Q: The target is a bacterial ligand-binding SRPBCC domain-containing protein, possibly just one domain of it: MKINIETAVGQNYLQVKEGFDESLFTKLSPPFPPVKLLRFDGSKKGDEVTLELDFIVFKQKWTSLITEDRTDENEFYFVDQGTELPFFLKEWKHKHRIIKNGSGSIIRDEITFSAKPGFLGILLYPAMYLQFLYRKPIYKKYFKTKS

The starting design is a 63-residue minibinder: SYRELLKIGIEITKQEIRNKRREVRDAREYGVPGGPARIRELEKEHRENIDLLHMLRQMLALV

In silico complex, binder last:
């Protein structure tokens, strides 16, 4: 299953790169399930991020490894790969792209995931899509032009 | 509708809980290839199905 969502923001892509920090990550937390940040190394290749998801009657861990990062003249990106996932997820890959766009930027979230059991993917897709759709107003506010 | 799909998923999960409960019981009583390690895997799957049912009910309550 794939999700691609783009958000236009006012700051240029290098300013946005500097703002992809622990503070932003905390603000991006979904409304459900509640998430606790257990580990945050950063967004460079080899960095790890661990979350605890609280479903009230049970808890699950989500660990991502940053497998790639690159900055060039046109974009900054990094790729996170799920290495420890909730029991209901089989695969998770999230490419975070910050693309030069005039004086501003486009933040592009590119997600690939699969569920177990397989039928669950259809049920998770709308919920996952909404979780990333909720990021758009947060990005726009966090990366407003400072003038 | 998404609500109806969630209800169907809940019923499928309930059936899987019943099926896995029997499978665990039979493995304990009559044995299974892989022995105790396999029984522990089946028990983990049973607990995961129960947790999945709770999650689906939580999702249904939000829509």
């Amino acid at each position: 299953m794939k999700i691609n969502i783009e958000t236009a923001v006012g700051q240029n892509y290098l300013q946005v790169k500097e703002g992809f920090d622990e503070s932003l990550f905390t603000k991006l937390s979904p409304p459900f399930p509640p998430v606790k940040l257990l580990r945050f190394d950063g967004s460079k290749k080899g960095d790890e991020v661990t979350l605890e998801l609280d479903f009230i009657v049970f808890k699950q861990k989500w660990t991502s490894l940053i497998t790639e990062d690159r900055t060039d003249e046109n974009e900054f990106y990094f790729v996170d790969q799920g290495t420890e996932l909730p029991f209901f997820l089989k695969e998770w890959k999230h490419k975070h792209r910050i693309i030069k766009n005039g004086s501003g930027s486009i933040i592009r979230d590119e997600i690939t995931f699969s569920a177990k059991p397989g039928f669950l993917g259809i049920l998770l897709y709308p919920a996952m899509y909404l979780q990333f759709l909720y990021r758009k107003p947060i990005y726009k506010k966090y990366f407003k032009t400072k003038s | 509708s998404y609500r109806e799909l969630l209800k169907i998923g809940i019923e499928i999960t309930k059936q899987e809980i019943r099926n896995k409960r029997r499978e665990v019981r039979d493995a304990r009583e009559y044995g299974v290839p892989g022995g105790p390690a396999r029984i522990r895997e089946l028990e983990k799957e049973h607990r995961e199905n129960i947790d999945l049912l709770h999650m689906l009910r939580q999702m249904l309550a939000l829509v």

Where do they meet?

A: The binder's two helices cover a largely hydrophobic site, including target loop residues Phe32, Phe55, Val57, Phe58, Phe87, Phe88 and Pro117, and a helical stretch bearing Phe119, Leu120, Ile122, Leu123 and Pro126. All structures and outcomes here are computed, not measured, with effects drawn from comparing predicted interfaces.

Q: What does p.Leu6Val + p.Asp51Asn + p.Leu56His do to the binder?

A: Leu6 grazes target Leu123, Asp51 rests against target Phe58 and Phe87, and Leu56 brushes target Leu120 and Leu123. Predicted affinity falls sharply. No reliable binding mode emerges, and no single mutation can be blamed.

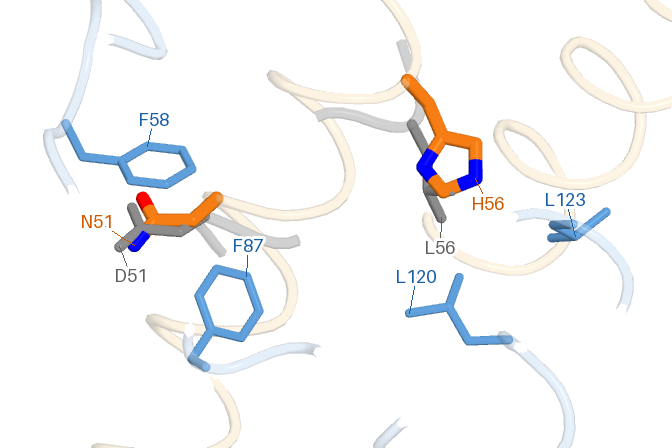
Mutations p.Asp51Asn + p.Leu56His near target Phe58, Phe87, Leu120 and Leu123, with old side chains gray, new ones orange and target residues blue. Dashes in these pictures mark polar contacts in a single prediction; the description keeps to bonds found in a majority of the models.

Q: And p.Leu5Ala + p.Glu48Asp + p.Leu56Tyr?

A: Both leucines skim the target helix, while Glu48 lies against target Phe87. The candidate is predicted to be severely damaging. Its placement is uncertain, perhaps because two shortened side chains cover less surface.

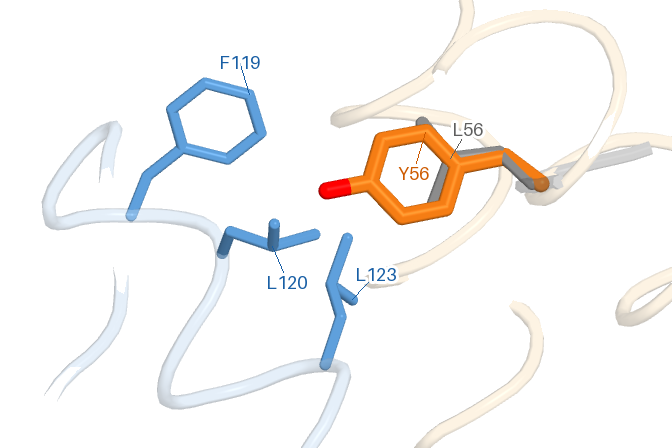
Mutation p.Leu56Tyr, overlaid on the baseline pose, near target Phe119, Leu120 and Leu123.

Q: What about p.Asn19Asp + p.Asp51Leu?

A: Asn19 has no lasting contact; Asp51 meets target Phe58 and Phe87. The pair is predicted to weaken binding. Leu51 keeps both rings and binder Met55 gains target Leu120, so the contacts leave the decline unexplained.

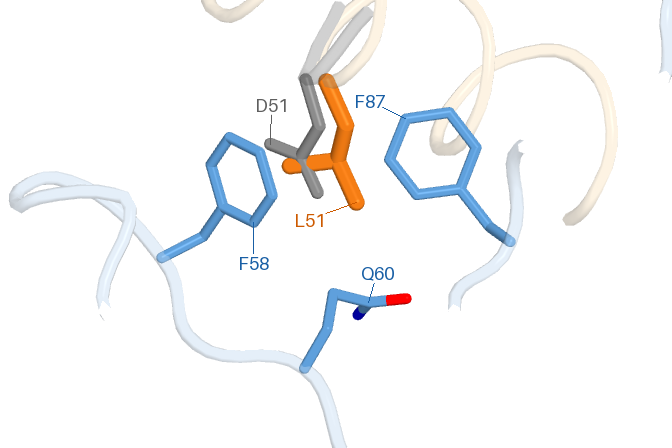
Mutation p.Asp51Leu beside target Phe58, Gln60 and Phe87.

Q: How does p.Leu6Gly + p.Asp51Glu fare?

A: Leu6 sits lightly on target Leu123, and Asp51 against the same two rings. Predicted affinity falls steeply. The binder has no dependable position, possibly because glycine destabilizes its first helix.

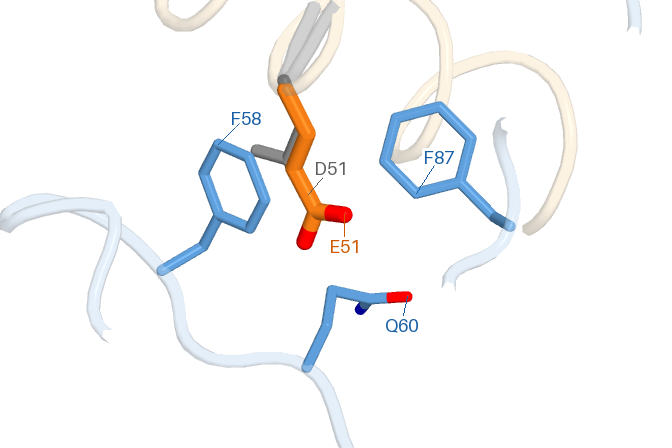
Mutation p.Asp51Glu beside target Phe58, Gln60 and Phe87.

Q: And p.Asp51Asn + p.Leu52Asp + p.Leu62Tyr?

A: Next to Asp51, Leu52 covers target Phe87 and Leu120; Leu62 meets target Phe32. This is predicted to weaken binding greatly. No clear arrangement results, and burying aspartate among hydrophobic residues is a plausible cost.

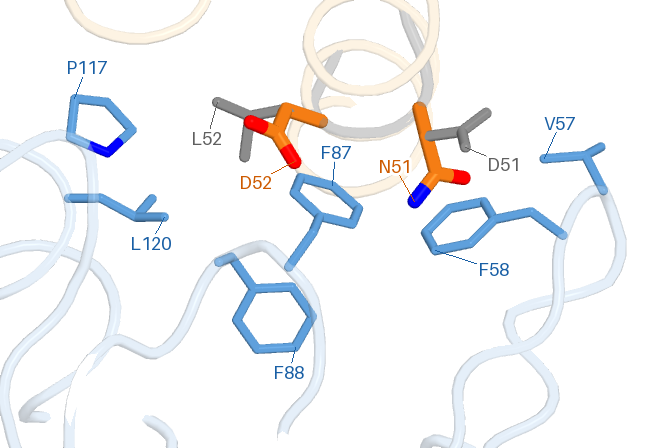
Mutations p.Asp51Asn + p.Leu52Asp, overlaid on the baseline pose, near target Phe58, Phe87 and Leu120.

Q: What happens with p.Leu6Ala + p.Ile12Glu + p.Met55Arg?

A: Leu6 grazes target Leu123, Ile12 meets target Phe119, and Met55 nestles against target Phe55 and Phe88. Predicted affinity falls. The binder repositions: Ala6 brushes target Leu130, Glu12 forms a salt bridge with target Lys136, and Arg55 lies against target Ile122 and Pro126. The new charges probably suit the original aromatic patches poorly.

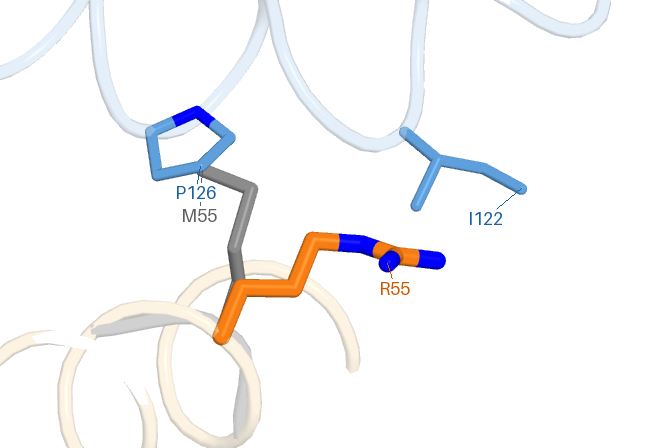
Mutation p.Met55Arg near target Ile122 and Pro126, with the baseline overlaid on the candidate's pose.

Q: And p.Leu5Phe + p.Asp51Asn?

A: Leu5 just reaches target Leu123, and Asp51 touches target Phe58 and Phe87. The combination is predicted to be highly damaging. It cannot be placed reliably; a rigid ring may fit badly at binder position 5.

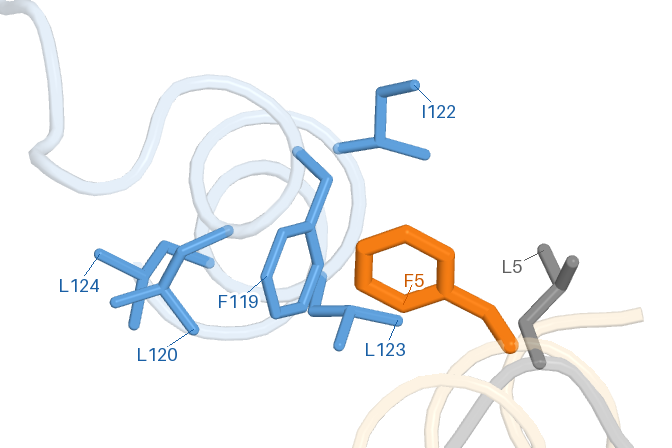
Mutation p.Leu5Phe, overlaid on the baseline pose, near target Phe119, Ile122 and Leu123.

Q: What of p.Leu6Gln + p.Leu56Lys?

A: Both leucines lightly touch target Leu123, and Leu56 also target Leu120. A large fall in predicted affinity follows. No convincing complex appears, suggesting that these leucines support the fold or the interface's hydrophobic rim.

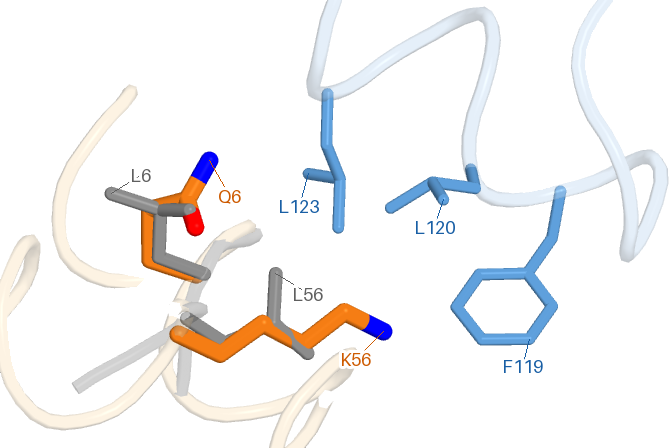
Mutations p.Leu6Gln + p.Leu56Lys, overlaid on the baseline pose, near target Phe119, Leu120 and Leu123.

Q: What does p.Asp51His do alone?

A: Asp51 leans on target Phe58 and Phe87. The swap is predicted to be damaging. Histidine touches both rings too, so the contacts offer no explanation.

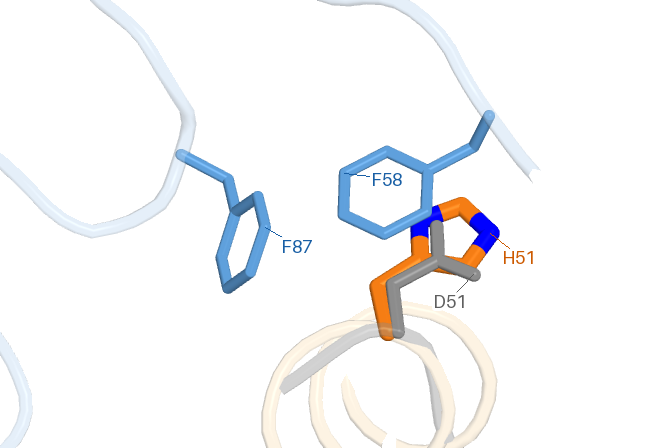
Mutation p.Asp51His beside target Phe58 and Phe87.

Q: And p.Leu6Glu + p.Gly9Ser?

A: Both original residues skim target Leu123, and Gly9 also target Phe119. Predicted affinity falls. The binding mode becomes uncertain, perhaps because polar groups now face a greasy surface.

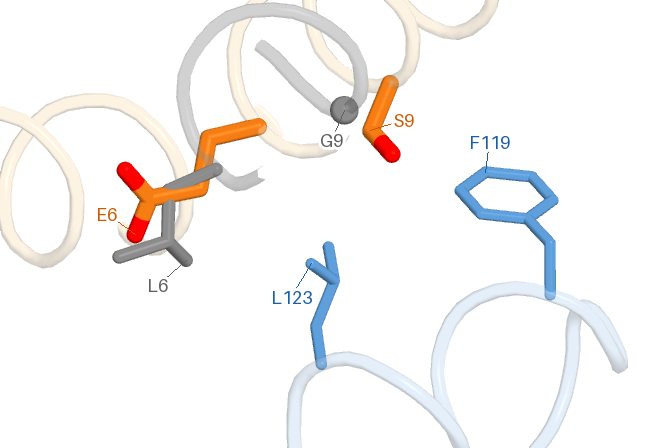
Mutations p.Leu6Glu + p.Gly9Ser near target Phe119 and Leu123.

Q: How about p.Leu5Met?

A: Leu5 makes only glancing contact with target Leu123. The mutation is predicted to weaken binding. Met5 nevertheless settles against target Ile122 and Leu123, so fuller contact does not guarantee a better prediction.

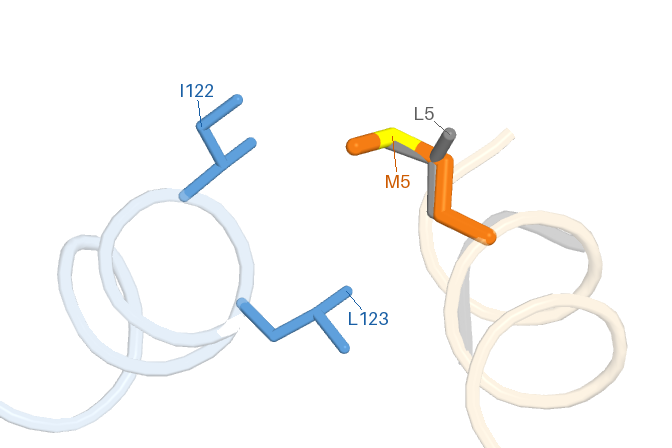
Mutation p.Leu5Met beside target Ile122 and Leu123.

Q: And p.Leu5Met + p.Asp51Met?

A: Leu5 grazes target Leu123; Asp51 meets target Phe58 and Phe87. This pair is predicted to be advantageous and becomes the baseline. Met5 engages target Ile122 and Leu123, Met51 keeps both rings, and Met55 gains target Leu120. Since Met5 alone is unfavorable, Met51 makes the difference here. Its flexible, nonpolar chain may follow the rings better than branched leucine or rigid histidine.

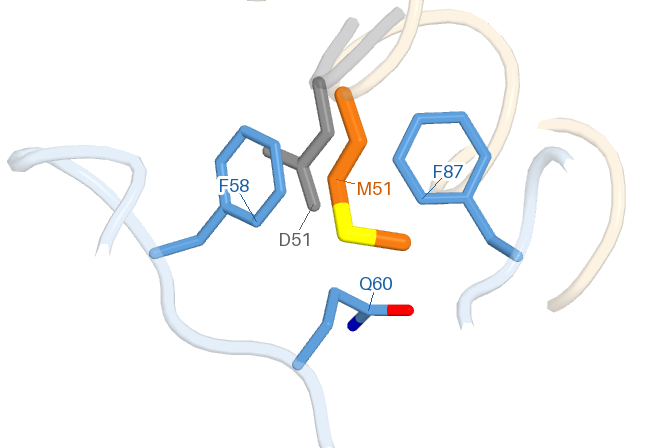
Mutation p.Asp51Met beside target Phe58, Gln60 and Phe87.

Q: What about p.Leu6Phe + p.Gln58Ile?

A: Leu6 now rests against target Leu123. Gln58 touches target Phe32 and hydrogen-bonds to the backbone of target Phe55. Predicted affinity falls sharply. Both replacements keep the nonpolar contacts, and binder Met59 gains target Leu124, but isoleucine's side chain cannot make the hydrogen bond. That loss may matter, as may the bulk of Phe6.

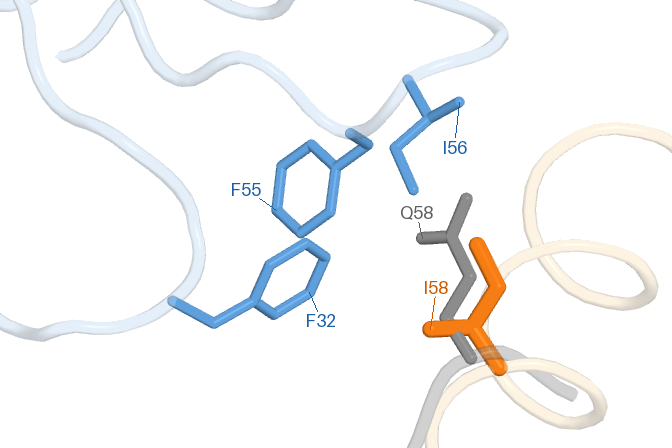
Mutation p.Gln58Ile near target Phe32, Phe55 and Ile56.

Q: And p.Gln15Arg?

A: Gln15 has no persistent target partner. The mutation is predicted to strengthen binding and joins the baseline. Arg15 has no partner either, so contacts do not explain it; helix stability or longer-range electrostatics might.

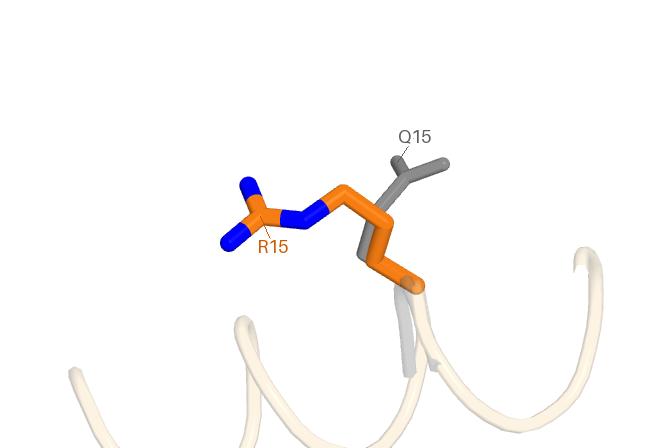
Mutation p.Gln15Arg, with no target residue close enough to draw.

Q: How does p.Met5Leu + p.Arg15Gln + p.Met51Asn fare?

A: Met5 covers target Ile122 and Leu123, Arg15 has no steady contact, and Met51 meets target Phe58 and Phe87. Predicted affinity falls. Asn51 keeps both rings, but Leu5 only grazes its partners and Met55 loses target Phe87 and Leu120. Looser packing seemingly outweighs separating the like charges of binder Lys44 and target Lys116.

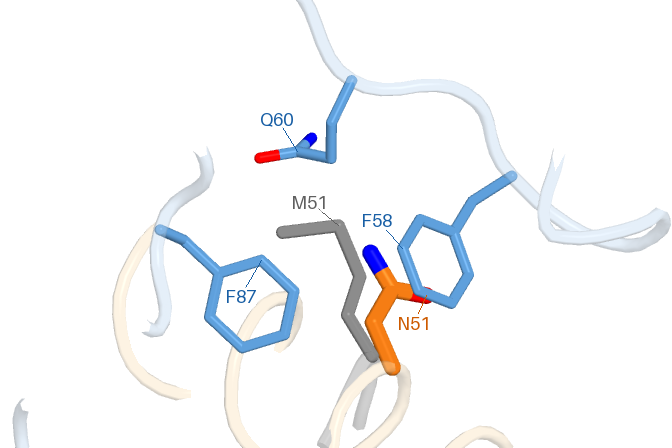
Mutation p.Met51Asn beside target Phe58, Gln60 and Phe87.

Q: And p.Gly9Trp + p.Leu52Gln + p.Leu62Phe?

A: Gly9 skims target Phe119 and Leu123, Leu52 spans target Phe87, Pro117 and Leu120, and Leu62 meets target Phe32. The candidate is predicted to be damaging. Trp9 presses on both its neighbors and Phe62 keeps its partner, but Gln52 retains only target Phe87. Ile12 also loses target Phe119, and Met55 target Leu120. These losses probably exceed what tryptophan adds.

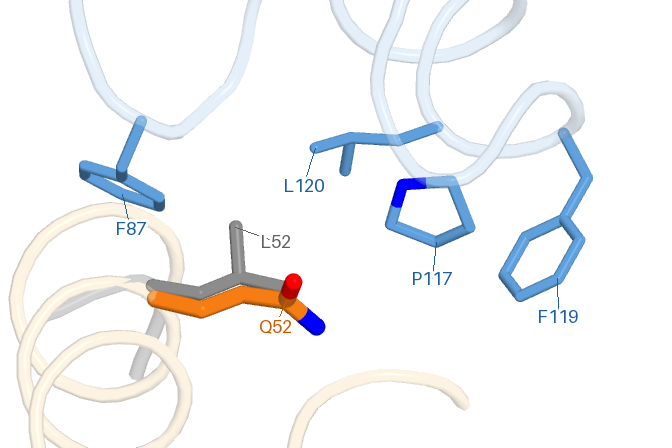
Mutation p.Leu52Gln near target Phe87, Pro117, Phe119 and Leu120.

Q: What about p.Glu11Arg + p.Glu16Arg + p.Ala37Glu?

A: None of the original residues steadily touches the target. Predicted affinity rises, and all three mutations enter the baseline. Only Arg16 gains a contact, lying against target Pro117. Its long chain may extend the interface, though its contribution is not isolated.

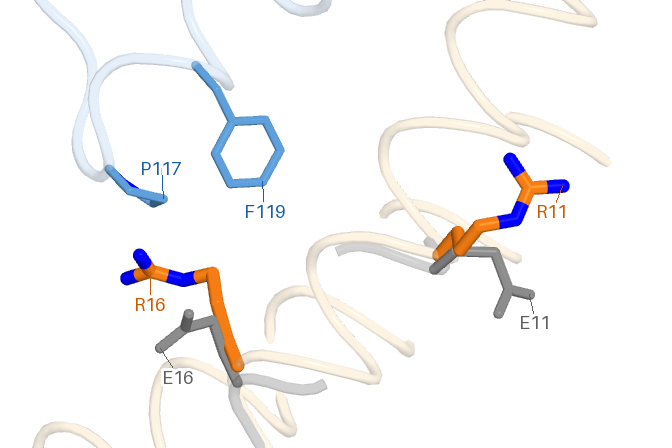
Mutations p.Glu11Arg + p.Glu16Arg with target Pro117 and Phe119.

Q: And p.Leu6Ala + p.Arg16Asp + p.Leu52Tyr?

A: Leu6 meets target Leu123, Arg16 target Pro117, and Leu52 target Phe87, Pro117 and Leu120. Together the mutations are predicted to weaken binding greatly. No trustworthy placement remains; the shorter residues may lose their reach while tyrosine crowds the interface.

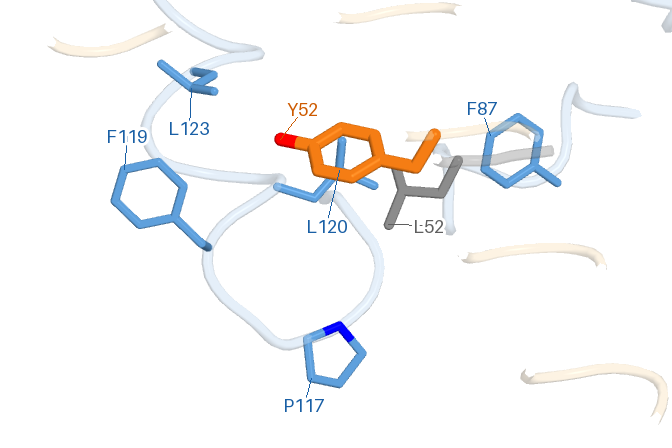
Mutation p.Leu52Tyr near target Phe87, Pro117 and Leu120.

Q: Which design is best overall?

A: It carries p.Leu5Met + p.Glu11Arg + p.Gln15Arg + p.Glu16Arg + p.Ala37Glu + p.Asp51Met, with a confidently modelled interface and predicted binding far better than the start: SYREMLKIGIRITKRRIRNKRREVRDAREYGVPGGPERIRELEKEHRENIMLLHMLRQMLALV

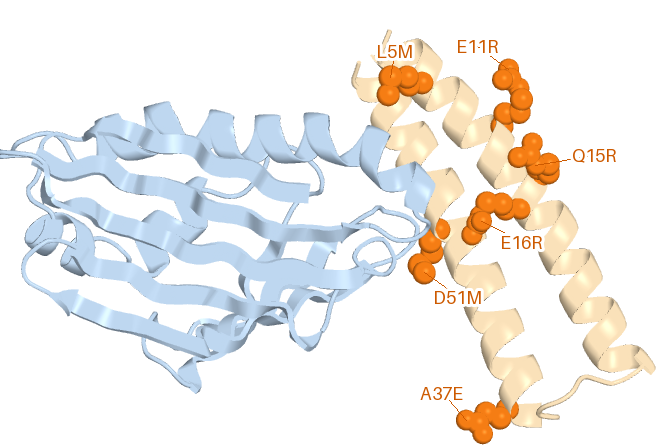
The final complex, with the target pale blue, the binder pale orange and side chains that differ from the start as orange spheres.

Q: What does this target want from a binder?

A: The predictions favor closely fitted nonpolar side chains on the binder's second helix: Met51 against target Phe58, Gln60 and Phe87; Leu52 against target Phe87, Pro117 and Leu120; Met55 among target Phe55, Phe87, Phe88 and Leu120; and Leu62 on target Phe32. From the first helix, Met5, Leu6 and Ile12 cover the target's helical stretch. Binder Tyr2 and Gln58 add hydrogen bonds to the target backbone at Leu123 and Phe55, respectively.

At the periphery, they favor binder Arg15, and Arg11, Arg16 and Glu37 as a group. They disfavor charged or polar replacements at binder positions 52, 55 and 56, replacing Leu6, and removing the Gln58 hydrogen bond, although these warnings all rest on candidates with several mutations.